# Mutating a nanobody against a hemerythrin domain protein

The starting design was a nanobody seated against a mostly helical surface of a hemerythrin domain-containing protein from Oxalobacteraceae, using all three CDRs and a little framework. Nothing here was made or assayed: both the structures and the binding effects are predictions.

Target: MTTTVTQDAIALLKADHREAEDLFAQYEKLKDTDKTQEKFEIAKKVCGALLIHMEIEEKLFYPRVRGAVHDDDLVNEAVVEHAGAKELIEQLGALKPDDPMFDAKIKVLSEQIEHHVEEEEKEMFPKAETSGLNLDQLGEELFTAKNKLRVEHGMPPA

Starting nanobody: QVQLVESGGGLVQAGGSLRLSCAASGSIRNIFLMGWYRQAPGKQRELVAAIWRNGDTDYADSVKGRFTISRDNAKNTVYLQMNSLKPGDTAVYYCNLFSITRRGVYDYWGQGTQVTVSS

The two are predicted to dock like this:
Amino acid sequence: MTTTVTQDAIALLKADHREAEDLFAQYEKLKDTDKTQEKFEIAKKVCGALLIHMEIEEKLFYPRVRGAVHDDDLVNEAVVEHAGAKELIEQLGALKPDDPMFDAKIKVLSEQIEHHVEEEEKEMFPKAETSGLNLDQLGEELFTAKNKLRVEHGMPPA
Amino acid sequence: QVQLVESGGGLVQAGGSLRLSCAASGSIRNIFLMGWYRQAPGKQRELVAAIWRNGDTDYADSVKGRFTISRDNAKNTVYLQMNSLKPGDTAVYYCNLFSITRRGVYDYWGQGTQVTVSS
Repeated sequence: MTTTVTQDAIALLKADHREAEDLFAQYEKLKDTDKTQEKFEIAKKVCGALLIHMEIEEKLFYPRVRGAVHDDDLVNEAVVEHAGAKELIEQLGALKPDDPMFDAKIKVLSEQIEHHVEEEEKEMFPKAETSGLNLDQLGEELFTAKNKLRVEHGMPPA
Repeated sequence: QVQLVESGGGLVQAGGSLRLSCAASGSIRNIFLMGWYRQAPGKQRELVAAIWRNGDTDYADSVKGRFTISRDNAKNTVYLQMNSLKPGDTAVYYCNLFSITRRGVYDYWGQGTQVTVSS
């Protein structure tokens, strides 16, 4: 008999953070090269992953944290940081990959995401872990929503 | 849900022409990029031609002057006119439709259509 391995909500979100960090590191190795197609493919992957990650946080995770942790400032700040990241992603989507601003916007996006991730993992996530939330059930909900969004966006399943 | 429906592939003699088309089924707005890629056996998929939202086009060096990409925005359809075909153009051709928005990245691919150029 096999047991289904279930990631809890925090583990799932942290895995998304590691994926984004890895993709940004891959991009950094290509910065200042003429490998425009490879750079574009990495940018598509990280932007797509980030947008889905931010949506499941805003629709599912943050409302549960807000209700359980009673620290609206943490959630409000995270949502504002998401808005900044989404703006940069939209701007990237209007640029050809050989535009000089493409590398610059990826760099700024990576810096904003790094700051955002650090605040979540050092402040918000520990509070969520001690809040009494059913993180296993929330993890299942996040995983389901993530896969649904990936299908809607034409991306492979997670 | 969006599906891409490709047509126009087939067998043609060297020097001949084919016109590929790719229509998006479903509702897609703010298409950023539409394009054609190709993959020959044992090779990586490569960009052939792309048309960006602003109307700019990009072509692989190997097809410049012979292939022309165009689009019909009202029908969300992209075309690839392939002239002066060479045996080296033989490949499966894939349509791609791409959009980045504040709400998501939309990266759809067709199933591919075979183009075979005989010498």

Numbering runs sequentially along each chain, not by an antibody scheme. The nanobody's Leu33, Trp52 and Phe98 gathered around target Phe40, while its Phe32 and Ile100 lay against target Gly93. Salt bridges joined its Asp58 to target Lys96, its Arg102 to target Glu87 and Glu90, and its Asp107 to target Lys44. The end of CDR3 ran alongside target His153.

## Design 1: L33W and D56Y

Leu33 in CDR1 rested on target Phe40, and Asp56 in CDR2 grazed target Lys96. Making both aromatic was predicted to weaken binding. The variant could not be placed reliably on the target. Crowding is a possible cause, but neither mutation can be blamed individually.

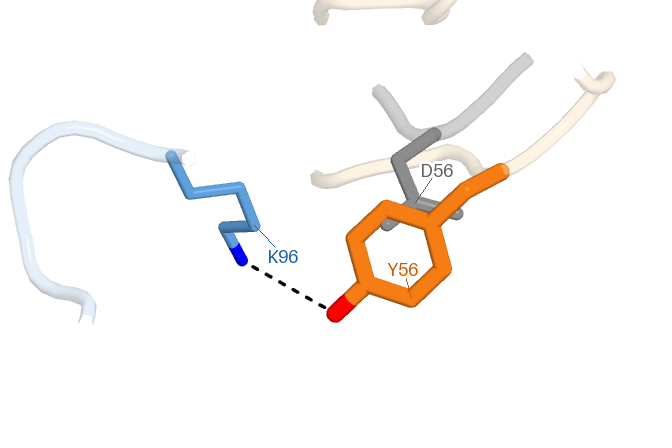
D56Y is shown beside target Lys96, with the old side chain gray, the new one orange and the target's residues blue. These views use one predicted model apiece and draw its polar contacts as dashes; the text counts only contacts that most of the models share.

## Design 2: Y106R

Tyr106 in CDR3 lay against target His153. Arginine was predicted to be harmless but no improvement, so the starting design remained the template. Arg106 kept the packing and added a hydrogen bond to His153, perhaps too exposed to water to be worth much.

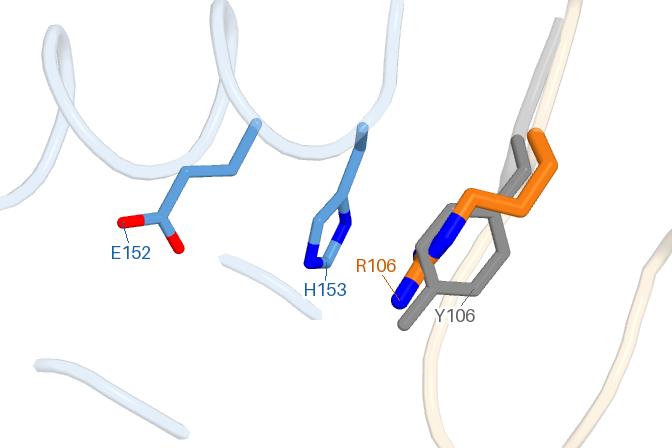
Y106R is shown with target Glu152 and His153.

## Design 3: Y108A

Tyr108 in CDR3 hydrogen-bonded to the backbone of target Glu152 and leaned on His153 and Gly154. Cutting it to alanine made little predicted difference, and the template stood. Ala108 held no lasting contact, which suggests that the ring's interactions were dispensable.

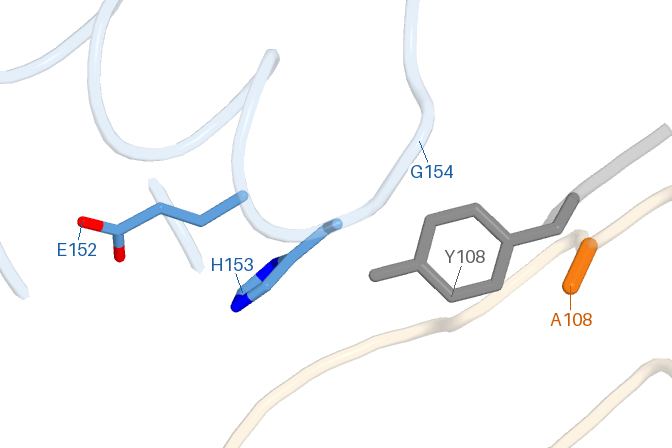
Y108A is shown with target Glu152, His153 and Gly154.

## Design 4: L33R

Leu33, the CDR1 neighbor of target Phe40, became arginine. This was predicted to strengthen binding and gave a new template. Arg33 stayed on Phe40 and hydrogen-bonded to target Gln37, while nanobody Leu47 and Trp52 picked up target Gln37 and Thr36, respectively. Arginine probably suited the spot because its aliphatic stem could stand in for leucine while its tip reached a polar partner.

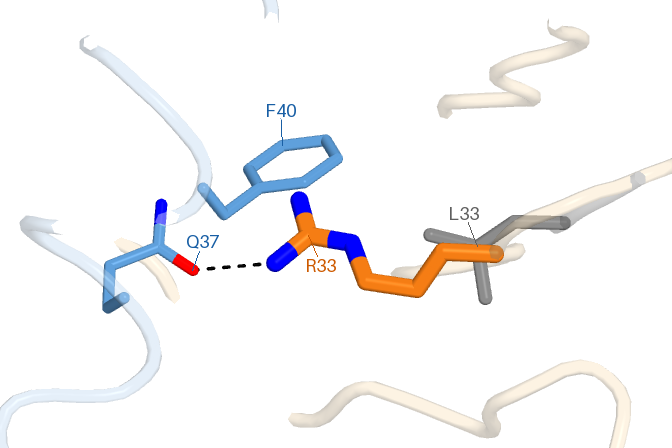
L33R is shown with target Gln37 and Phe40.

## Design 5: V105L

Val105 in CDR3 sat against target Cys47 and Gly48. Leucine was predicted to be neutral and was not kept. It extended the contacts to target Lys44, but extra hydrophobic bulk apparently bought nothing here.

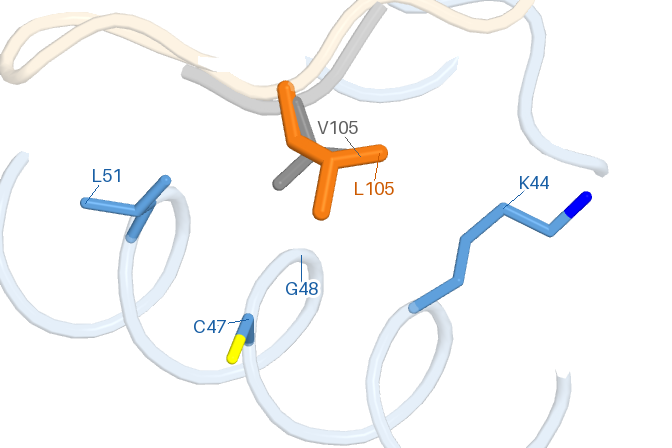
V105L is shown with target Lys44, Cys47, Gly48 and Leu51.

## Design 6: Y106R

Nanobody Tyr106, still against target His153, was again changed to arginine, now alongside Arg33. The mutation was predicted to be helpful and joined the template. Arg106 packed against and hydrogen-bonded to His153 as in design 2. Elsewhere, nanobody Ile100 gained target Cys47, and Phe32 lost target Leu95. The local contacts do not explain the different outcome, which may reflect the changed background.

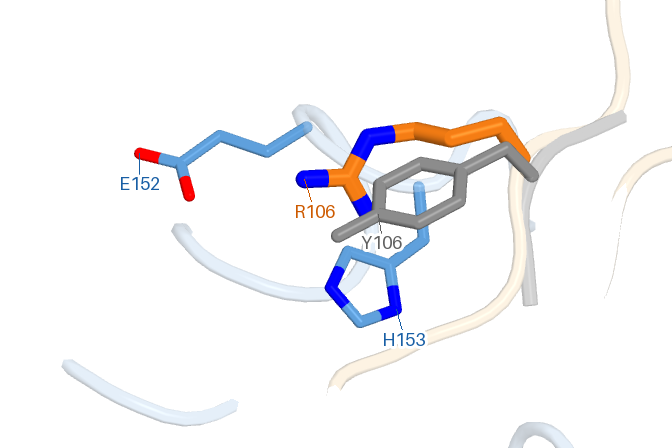
Y106R is shown near target Glu152 and His153.

## Design 7: V105A

In this template, nanobody Val105 touched target Cys47, Gly48, His153 and Met155. Trimming it to alanine was predicted to strengthen binding, and the mutation was carried forward. Ala105 only brushed target Gly48, Leu51, His153 and Met155, while Asn30 in CDR1 gained a hydrogen bond to target Glu90. A smaller side chain may have let the loops settle more comfortably.

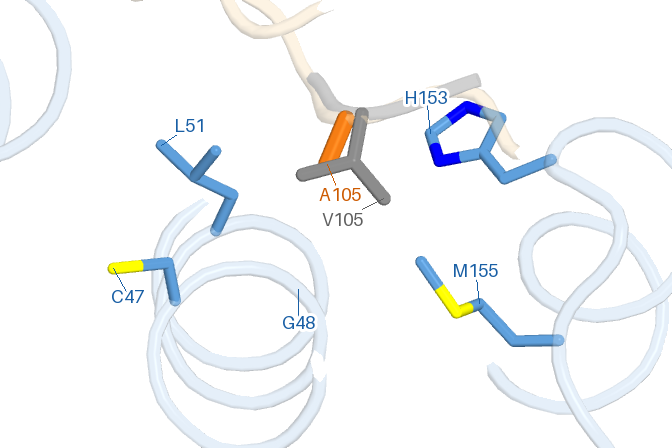
V105A is shown with target Cys47, Gly48, Leu51, His153 and Met155.

## Design 8: G104P

Gly104 in CDR3 made glancing contact with target Leu51 and His153. Proline was predicted to be very harmful, and no dependable binding mode emerged. Its ring restricts the backbone and removes an amide hydrogen, so it likely disturbed the shape of the loop.

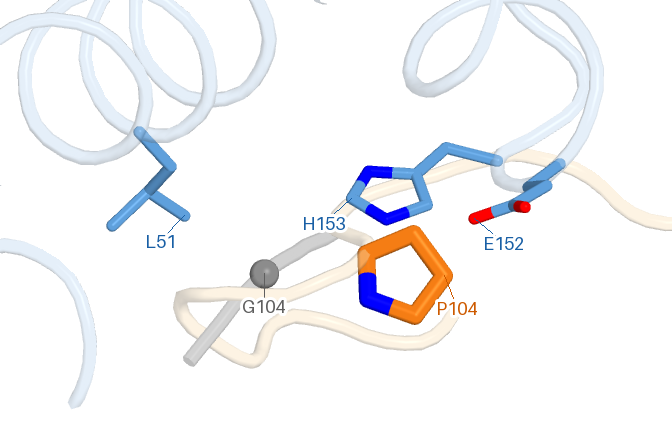
G104P is overlaid on the template's pose, near target Leu51, Glu152 and His153.

## Design 9: G104Y

The same glycine, at the edge of target Leu51 and His153, became tyrosine. Predicted binding hardly moved, and glycine stayed. Tyr104 packed against His153, but nanobody Arg106 lost its hydrogen bond to that residue, and nanobody Arg53 lost target Ala94. There seemed to be room for a ring, with gains and losses perhaps cancelling.

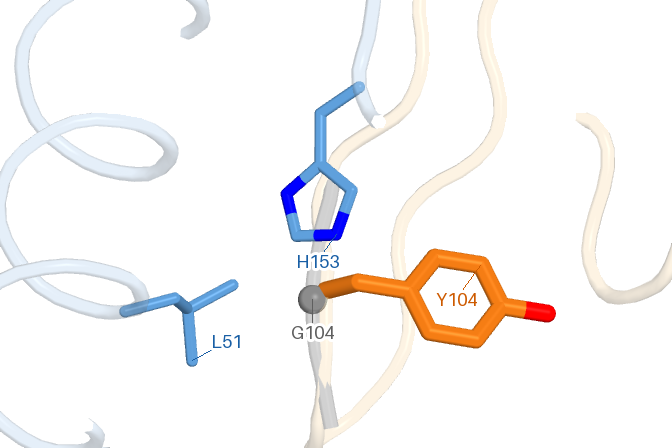
G104Y is shown with target Leu51 and His153.

## Design 10: F32L and F98I

Phe32 in CDR1 contacted target Phe40, Gly93, Pro97 and Phe102, and Phe98 in CDR3 contacted target Phe40, Lys44 and Met155. Replacing both was predicted to weaken binding sharply. The variant had no well-defined position on the target. Losing two rings around Phe40 plausibly hollowed out the center of the interface, though the two effects cannot be separated here.

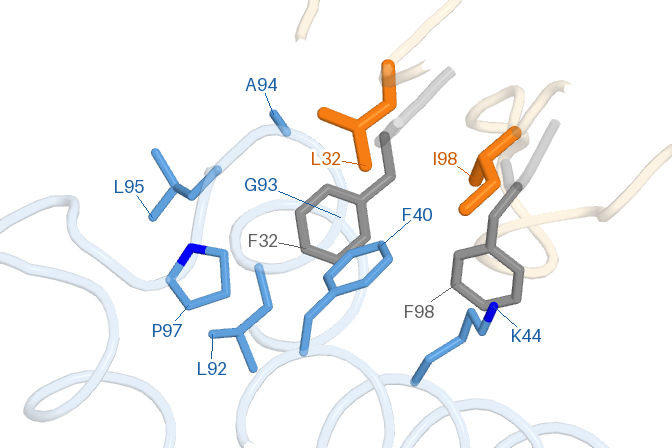
F32L and F98I are shown with target residues including Phe40, Lys44, Gly93 and Pro97.

## Design 11: F98L

Nanobody Phe98, lying on target Phe40, Lys44 and Met155, was changed alone. The prediction was a large loss of binding. Leu98 kept Phe40 and Lys44 but lost Met155. Hydrogen bonds from nanobody Asn30 and Tyr37 to target Glu90 and Glu41 also disappeared, as did the contact of nanobody Ile100 with target Ile89. Such scattered losses suggest that the ring helped seat the whole nanobody.

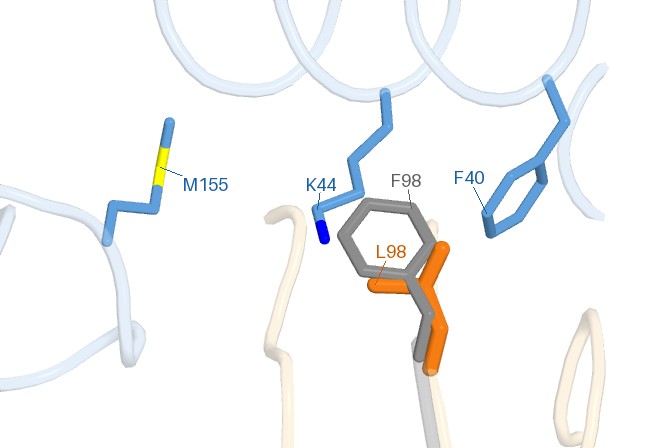
F98L is shown with target Phe40, Lys44 and Met155.

## Design 12: A105P

Ala105 in CDR3 skimmed target Gly48, Leu51, His153 and Met155. Proline was predicted to weaken binding greatly. Pro105 grazed only target Leu51 and Gly93, and CDR1 changed too: Phe32 traded target Phe40 and Gly93 for Ala94 and Leu95, and Asn30 lost its hydrogen bond. A constrained CDR3 backbone may have shifted the entire interface.

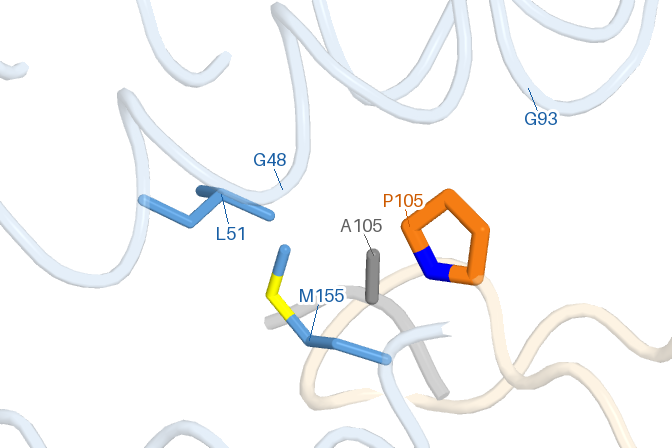
A105P is shown with target Gly48, Leu51, Gly93 and Met155.

## Design 13: I100V

Ile100 in CDR3 nestled against target Cys47, Ile89 and Gly93. Valine was predicted to be harmless, without displacing the template. Val100 retained only Ile89, but nanobody Arg102 added packing with target Glu87 and a backbone hydrogen bond to Glu90, which may have compensated.

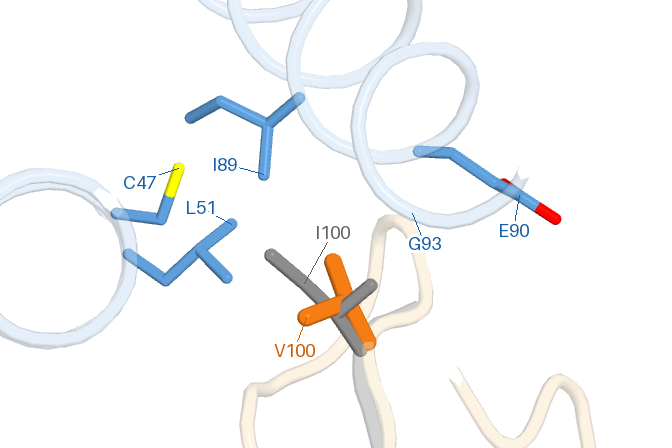
I100V is shown with target Cys47, Leu51, Ile89, Glu90 and Gly93.

## Design 14: N30G and F32W

In CDR1, Asn30 hydrogen-bonded to target Glu90, and Phe32 touched target Phe40, Gly93, Pro97 and Phe102. Together the mutations were predicted to be helpful, and both entered the template.

Gly30 had no persistent contact. Trp32 packed among target Phe40, Ala43, Lys44, Leu92, Gly93 and Phe102, with hydrogen bonds to the backbone of Leu92 and Leu95. Nanobody Arg53 gained a hydrogen bond to the backbone of target Gly93, while Asp107 lost its salt bridge to target Lys44. The indole, larger than a phenyl ring and carrying an NH donor, plausibly fitted better between the helices, but neither mutation was tried alone.

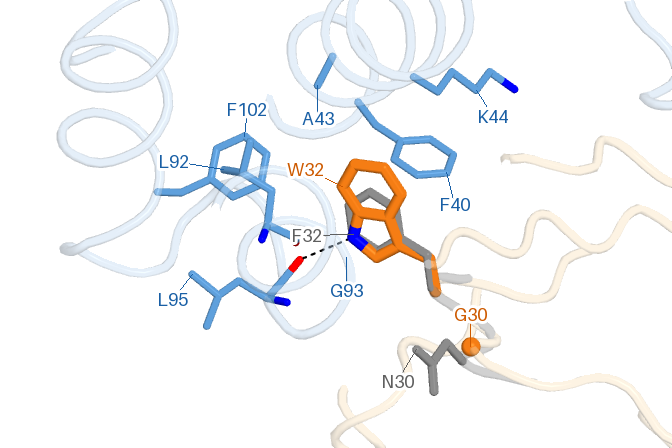
F32W and N30G are shown with target residues including Phe40, Leu92, Leu95 and Phe102.

## Design 15: R106Y

Nanobody Arg106, which packed against and hydrogen-bonded to target His153, was returned to tyrosine. The reversal was predicted to be neutral, so arginine stayed. Tyr106 now made both interactions too, suggesting that a positive charge was not required.

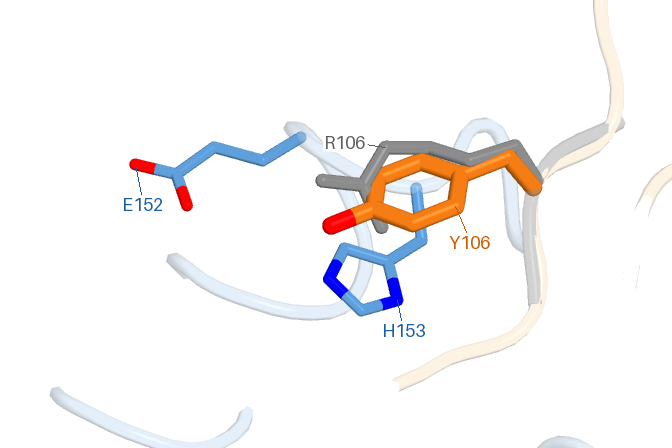
R106Y is shown with target Glu152 and His153.

## What this target wants from a binder

The best was design 14, carrying N30G, F32W, L33R, V105A and Y106R. It was predicted to bind far better than the start, with a confidently modelled interface.

Final nanobody: QVQLVESGGGLVQAGGSLRLSCAASGSIRGIWRMGWYRQAPGKQRELVAAIWRNGDTDYADSVKGRFTISRDNAKNTVYLQMNSLKPGDTAVYYCNLFSITRRGARDYWGQGTQVTVSS

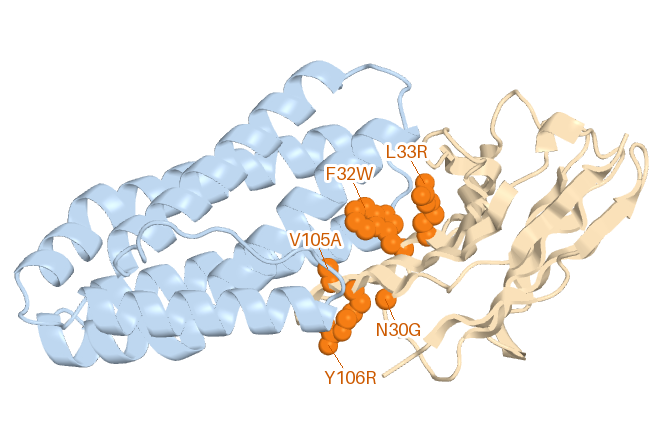
The final complex is shown with the target pale blue, the nanobody pale orange and the side chains that differ from the start as orange spheres.

The predictions favor an aromatic cluster around target Phe40: nanobody Phe98, Trp32 (introduced together with Gly30) and the never-varied Trp52. Beside it, they favor arginine at position 33, which combines packing with a hydrogen bond to target Gln37. Salt bridges from nanobody Asp58 to target Lys96 and from Arg102 to target Glu87 and Glu90 persisted, though their value was not probed.

In CDR3, the predictions favor a small alanine at 105 and accept isoleucine or valine at 100. Arginine or tyrosine can face target His153 from position 106, with arginine ahead in only one background, and the ring at 108 appeared optional. They argue against proline at 104 or 105, an aliphatic replacement for Phe98, and the pairing of L33W with D56Y.